User: The target is ragulator complex protein LAMTOR3-like, from Homosclerophorida.
Target sequence: MAEEVQEYFKLILPTIEGLEAIVVTDKDGIPIAKASSGSVPQLALKPAFLSTFAMASEQANKLGLSQNKSIICMYSGHQLVQFNYHPVVVSLIAQESANTGSLLAVENEIQRALAELRNAVEFS
The binder is an antibody Fv, a heavy-chain and a light-chain variable domain.
Starting sequences: VH: QVQLQQSGAEVKKPGSSVKVSCKASGGTSNPPVVSWVRQAPGQGLEWMGGIVTFPGTANYAQKFQGRVTITADESTSTAYMELSSLRSEDTAVYYCAQRRLFAKMLQYWGKGTLVTVSS VL: SYVLTQPPSASGTPGQRVAISCSGSNSNIGDYDIHWYQQLPGAAPKLLIYSNSKRASGVPDRFSGSNSGTSASLAISRLQSEDEADYYCAASIDSLTTYVFGGGTKVTVL
The structures and binding outcomes discussed here are all computed, not measured. Counting residues sequentially along each chain, what does the heavy-chain mutation threonine 28 to lysine, in CDR-H1, do to predicted affinity for the target?

Reply: It leaves predicted affinity about where it was, so the starting design remains the template. Heavy-chain Thr28 sits at the rim, only just reaching the target's Glu116. Lysine could in principle pair with that acid, but the model shows it making no lasting contact. Probably little changes because there was little contact to lose and none is gained.

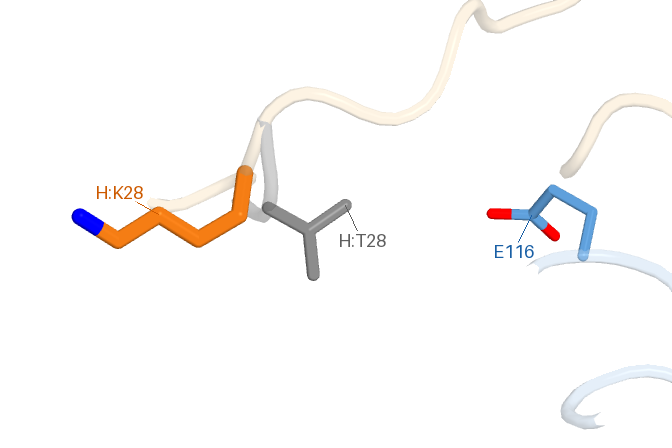
Heavy-chain threonine 28 to lysine near the target's Glu116, with the old side chain in gray, the new one in orange and the target in blue. In every panel, a dashed line is a polar contact in that particular model; the text goes by what most predictions agree on, which may be fewer bonds.

User: Next, light-chain leucine 96 to phenylalanine, in CDR-L3. How does this substitution alter the predicted interaction?

Reply: The interaction is predicted to be enhanced, and this candidate becomes the template. Light-chain Leu96 packs against the target's Glu7 and Tyr8. Phe96 keeps both and extends to Leu11. Elsewhere, heavy-chain Met105 and light-chain Tyr50 gain contact with the target's Phe123, while heavy-chain Val52 loses Tyr8 and Lys104 loses its packing on Glu4. The likeliest reason for the net gain is the larger aromatic surface, which suits a tyrosine and a leucine.

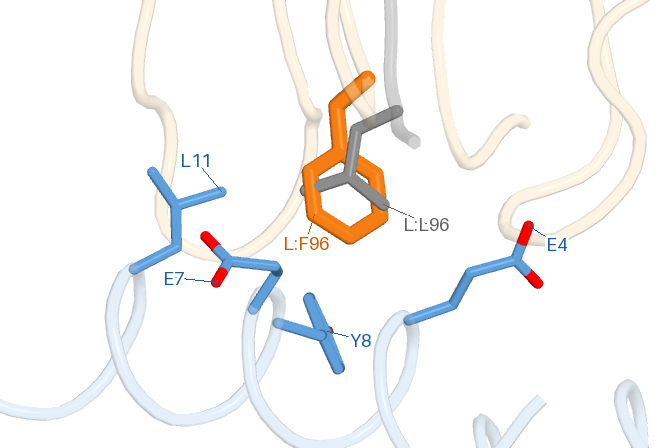
Light-chain leucine 96 to phenylalanine, with the target's Glu4, Glu7, Tyr8 and Leu11.

User: True or false: with heavy-chain threonine 57 to valine, in CDR-H2, and light-chain lysine 54 to asparagine, in CDR-L2, the binder is no longer predicted to bind as well as the template?

Reply: False; it is predicted to bind better, and it becomes the template with both mutations. Heavy-chain Thr57 only grazes the target's Leu11, whereas Val57 packs against it. Light-chain residue 54 has no lasting target contact either before or after. The new contacts with Phe123 disappear, yet the prediction still improves. Trading a polar side chain for a greasy one beside a leucine may help, but the two mutations came together, so the gain can't be assigned to either.

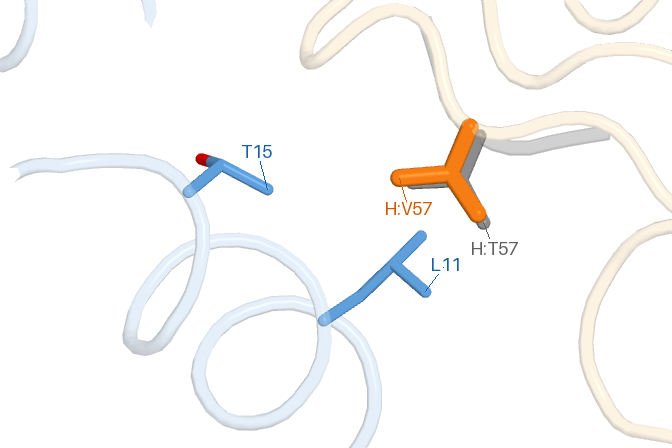
Heavy-chain threonine 57 to valine, beside the target's Leu11 and Thr15.

User: Does combining heavy-chain asparagine 30 to valine, in CDR-H1, with heavy-chain phenylalanine 54 to arginine, in CDR-H2, make this a weaker binder, as far as the model can tell?

Reply: Yes, a far weaker one by prediction, so the template stands. Asn30 hydrogen-bonds to the target's Glu116; Val30 still packs there but loses that bond. Phe54 packs on Ile12, Val106 and Glu109, and its backbone hydrogen-bonds to Tyr8. Arg54 keeps the backbone bond and forms a salt bridge with Glu109, but it gives up Ile12 and Val106 and lies close to Arg112, which has the same charge. The new salt bridge apparently doesn't repay what the pair of mutations loses, though their separate costs are unknown.

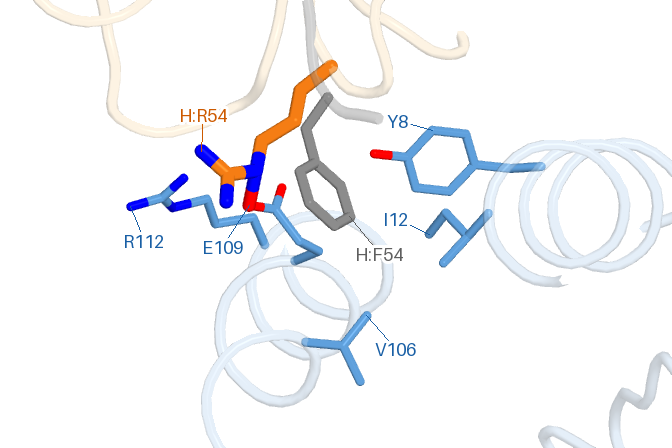
Heavy-chain phenylalanine 54 to arginine, with the target's Tyr8, Ile12, Val106, Glu109 and Arg112.

User: What do heavy-chain proline 31 to alanine, in CDR-H1, and heavy-chain phenylalanine 54 to leucine do together to predicted affinity?

Reply: Together they reduce it, and the template is unchanged. Pro31 packs on the target's Arg112 and Ala113; Ala31 has only a marginal contact with Tyr8. Leu54 keeps the backbone hydrogen bond to Tyr8 and packs on Glu109 and Arg112, but loses Ile12 and Val106. Neighbouring Pro55 also loses Leu11. Both new side chains are smaller, so lost nonpolar contact is a reasonable explanation, shared between them in unknown proportion.

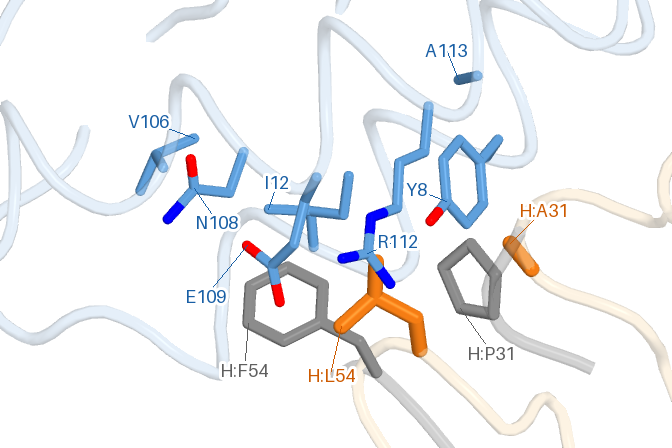
Heavy-chain proline 31 to alanine and phenylalanine 54 to leucine, with the target's Tyr8, Ile12, Val106, Asn108, Glu109, Arg112 and Ala113.

User: How does heavy-chain leucine 101 to serine, in CDR-H3, alter the predicted interaction?

Reply: The interaction is predicted to be greatly diminished, so the template is kept. In the template, Leu101 packs on the target's Tyr8 and Ala113. The model can't place the serine candidate reliably against the target, so its new contacts can't be described. A small, polar serine would be expected to replace leucine's greasy contact poorly, which fits the size of the drop.

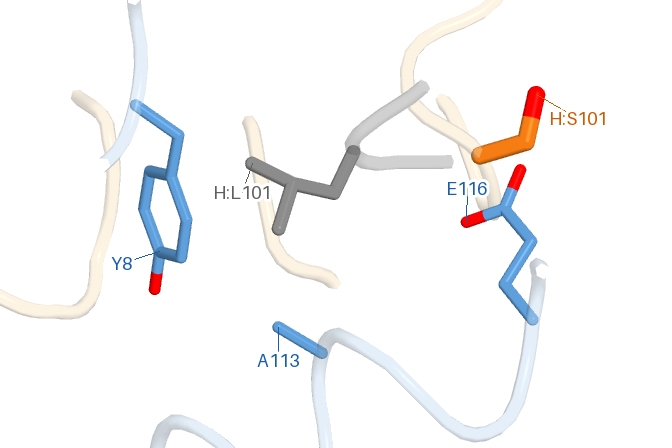
Heavy-chain leucine 101 to serine, laid onto the earlier design's pose, with the target's Tyr8, Ala113 and Glu116.

User: True or false: with heavy-chain proline 32 to serine, in CDR-H1, and heavy-chain methionine 105 to glutamate, in CDR-H3, the binder is predicted to bind less well than the template?

Reply: False; it is predicted to bind better, and both mutations enter the template. The contacts don't say why. Neither Pro32 nor Met105 holds a lasting contact with the target in the template, and neither Ser32 nor Glu105 makes one. Both replacements are more polar than the originals, but the model offers no evidence of how that helps, or of which mutation matters.

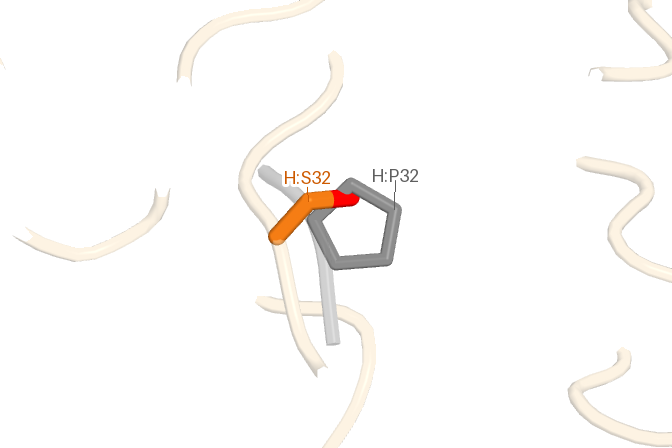
Heavy-chain proline 32 to serine, with no target residue close enough to be drawn.

User: Would heavy-chain proline 31 to valine plus heavy-chain phenylalanine 102 to methionine, in CDR-H3, give a weaker binder in the model?

Reply: Yes, a much weaker one by prediction, and the template remains. Phe102 touches more of the target than any other binder residue: Met1, Glu4, Val5, Tyr8, Ala113 and Leu117. Met102 keeps Glu4 and Val5 and adds Glu116, including a backbone hydrogen bond, but loses the other four. Val31 swaps Arg112 and Ala113 for Tyr8. Methionine is greasy but not aromatic, and it seems unable to fill phenylalanine's place, though the change at 31 may share the blame.

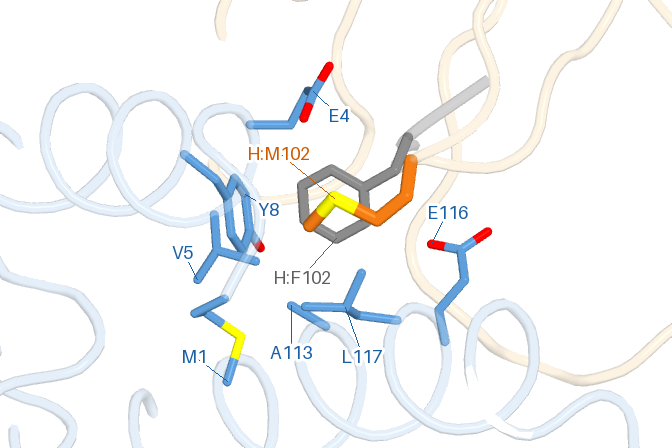
Heavy-chain phenylalanine 102 to methionine, with the target's Met1, Glu4, Val5, Tyr8, Ala113, Glu116 and Leu117.

User: What happens to predicted affinity with heavy-chain serine 29 to alanine, in CDR-H1, and light-chain phenylalanine 96 to tryptophan?

Reply: It stays about the same, so the template isn't replaced. Ser29 hydrogen-bonds to the target's Arg112, while Ala29 can only brush against it. Light-chain Trp96 keeps Glu7 and Tyr8 and adds Leu11. Meanwhile, heavy-chain Lys104 loses its salt bridge with Glu4. Gains and losses may cancel, but with two mutations at once that is only a guess.

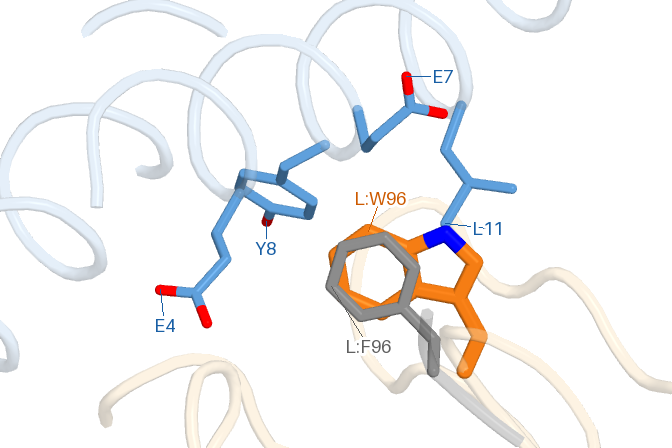
Light-chain phenylalanine 96 to tryptophan, with the target's Glu4, Glu7, Tyr8 and Leu11.

User: And heavy-chain serine 29 to aspartate, on its own: how does it alter the predicted interaction?

Reply: It leaves the interaction essentially unaltered by prediction, and the template stays. Asp29 forms a salt bridge with the target's Arg112, plus a backbone hydrogen bond to it, in place of serine's hydrogen bond. Heavy-chain Leu101 also gains a backbone hydrogen bond to Glu116. The charges are well matched, yet no benefit is predicted; perhaps serine already satisfies Arg112 well enough.

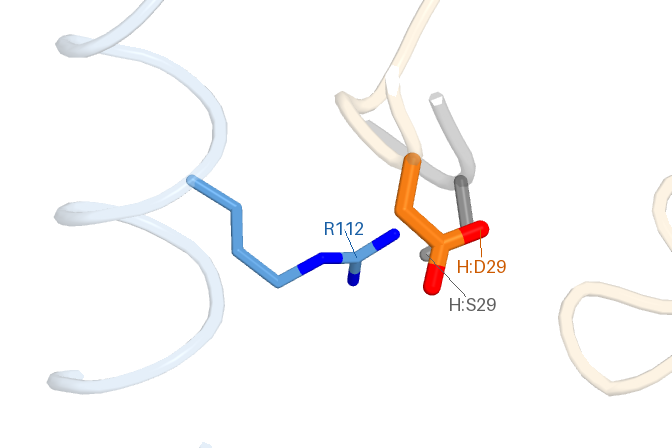
Heavy-chain serine 29 to aspartate, facing the target's Arg112.

User: True or false: with heavy-chain proline 55 to aspartate, in CDR-H2, and heavy-chain arginine 100 to isoleucine, in CDR-H3, the binder is predicted to fall behind the template?

Reply: True; it is predicted to bind far less well, and the template holds. Pro55 packs on the target's Leu11, Ile12 and Thr15, and Arg100 forms a salt bridge with Glu116. The candidate has no dependable modelled placement, so nothing can be said of its new contacts. Aspartate puts a charge where a greasy contact was, and isoleucine can't form a salt bridge. Either loss could hurt, and this candidate doesn't separate them.

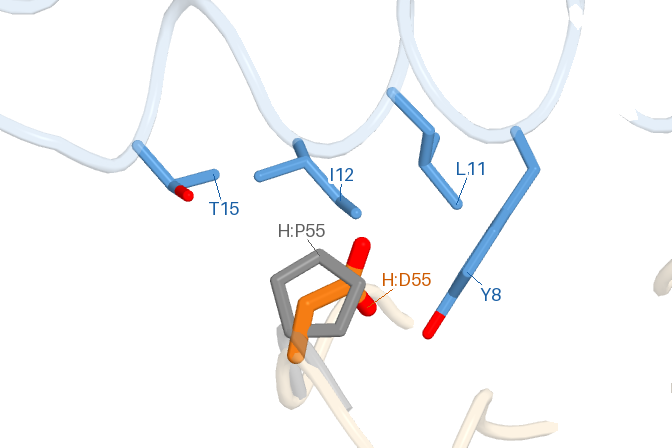
Heavy-chain proline 55 to aspartate, laid onto the earlier design's pose, with the target's Tyr8, Leu11, Ile12 and Thr15.

User: Is the binder predicted to be weaker with heavy-chain serine 29 to aspartate and heavy-chain phenylalanine 54 to arginine together?

Reply: Yes, far weaker, so the template is retained. Asp29 again forms its salt bridge with the target's Arg112, and Arg54 forms one with Glu109. But Arg54 loses Ile12, Val106 and the backbone hydrogen bond to Tyr8, and heavy-chain Pro31 loses Arg112 and Ala113. Since aspartate 29 alone is predicted to be neutral, the arginine is the likelier culprit: a charged side chain is a poor substitute for an aromatic one against Ile12 and Val106.

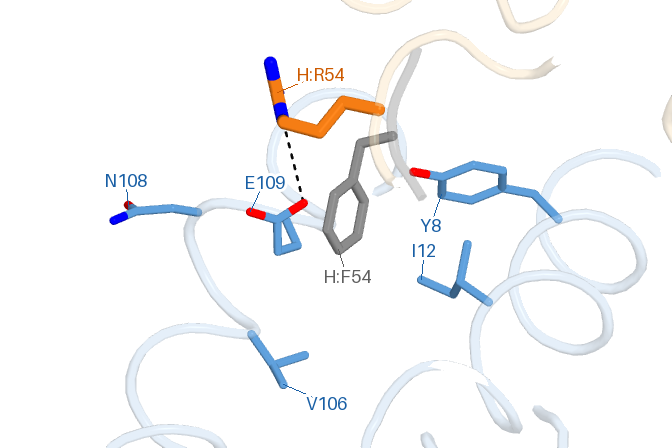
Heavy-chain phenylalanine 54 to arginine, with the target's Tyr8, Ile12, Val106, Asn108 and Glu109.

User: What does heavy-chain phenylalanine 102 to valine, alone, do to predicted affinity?

Reply: It reduces it severely, and the template doesn't change. Of the six target residues Phe102 touches, Val102 keeps only Leu117, adding Ala120. Valine is greasy too, so the problem is probably size: it is too small to cover the same surface. With no second mutation, the predicted loss belongs to this position.

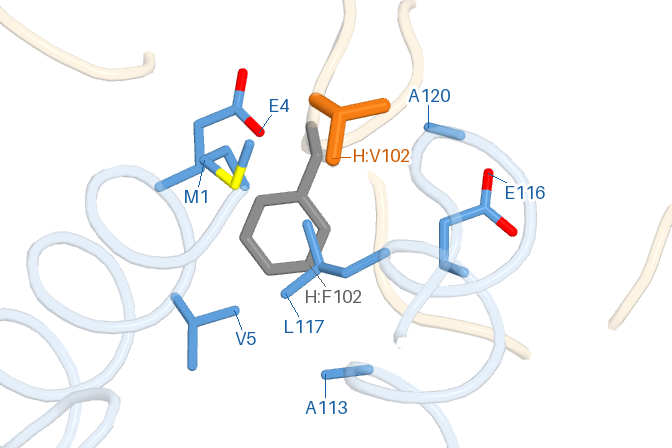
Heavy-chain phenylalanine 102 to valine, with the target's Met1, Glu4, Val5, Ala113, Glu116, Leu117 and Ala120.

User: How does heavy-chain proline 55 to glutamate, also alone, alter the predicted interaction?

Reply: The interaction is predicted to be greatly diminished, leaving the template in place. Glu55 gains a hydrogen bond to the target's Tyr8 and still packs on Ile12, but it loses Leu11 and Thr15 and lies close to Glu109, a like charge. Nearby, heavy-chain Glu74 gains a salt bridge with Arg112, while Val52 loses Leu11 and Pro31 loses Ala113. An acid beside another acid, in a spot that had suited a compact nonpolar residue, is a plausible cause.

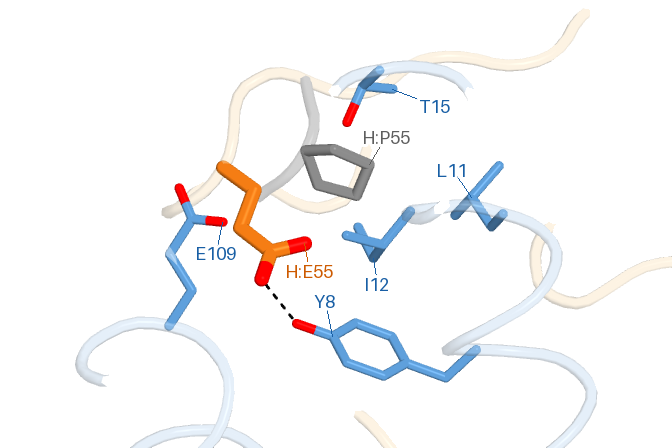
Heavy-chain proline 55 to glutamate, with the target's Tyr8, Leu11, Ile12, Thr15 and Glu109.

User: True or false: with heavy-chain proline 31 to aspartate and phenylalanine 102 to valine, the binder is predicted to bind less well than the template?

Reply: True; it is predicted to bind far less well, and the template stays. Asp31 still packs on the target's Arg112 but loses Ala113. Val102 is left with Glu116 alone. Valine 102 was already very costly by itself, so it could account for the drop, and the effect of aspartate 31 remains unclear.

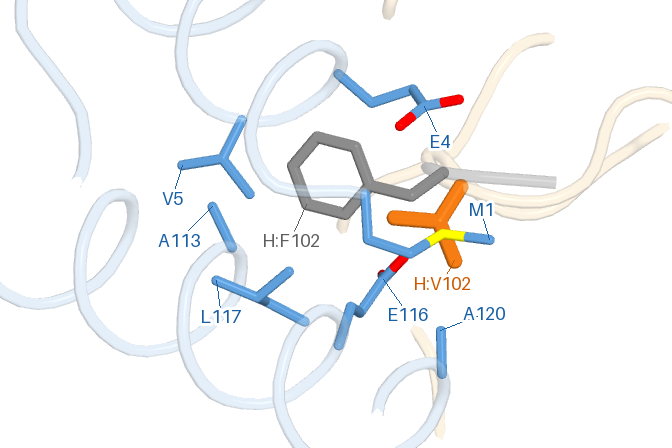
Heavy-chain phenylalanine 102 to valine, made alongside proline 31 to aspartate, with the target's Met1, Glu4, Val5, Ala113, Glu116, Leu117 and Ala120.

User: Which design is best overall, and what does this target want from a binder?

Reply: The best is the template that came out of the proline 32 and methionine 105 candidate. It carries light-chain Phe96 and Asn54 and heavy-chain Val57, Ser32 and Glu105, and is predicted to bind far better than the start.
Final sequences: VH: QVQLQQSGAEVKKPGSSVKVSCKASGGTSNPSVVSWVRQAPGQGLEWMGGIVTFPGVANYAQKFQGRVTITADESTSTAYMELSSLRSEDTAVYYCAQRRLFAKELQYWGKGTLVTVSS VL: SYVLTQPPSASGTPGQRVAISCSGSNSNIGDYDIHWYQQLPGAAPKLLIYSNSNRASGVPDRFSGSNSGTSASLAISRLQSEDEADYYCAASIDSFTTYVFGGGTKVTVL

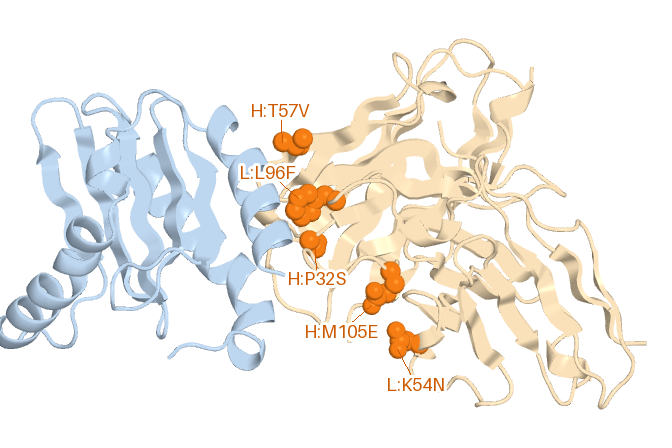
The whole final complex, with the target in pale blue, the binder in pale orange and the side chains that differ from the start as orange spheres.

The predictions favor a greasy, well-filled center. Heavy-chain 102 wants phenylalanine: valine fails alone, and methionine fails in a pair. Heavy-chain 101 wants a greasy side chain such as leucine, not serine. Heavy-chain 55 wants compact, nonpolar proline against Leu11, Ile12 and Thr15; glutamate fails alone there. Heavy-chain 54 seems to want phenylalanine against Ile12 and Val106, since arginine and leucine both accompany losses, though always with a partner mutation. At light-chain 96, phenylalanine is favored over leucine, and tryptophan brings no clear gain.

Around that center, charge plays a supporting part. Arg100 pairs with the target's Glu116 and Lys104 with its Glu4, but neither has been tested alone. Heavy-chain 29 is tolerant, and a salt bridge there adds nothing noticeable. Proline 31 was never changed alone, so its worth is unsettled, as are the separate shares of the paired mutations in the final design.

What to avoid, on these predictions, is trading central greasy contact for a charge, even one that finds a partner; placing an acid near Glu109; and shrinking the side chains that fill the center.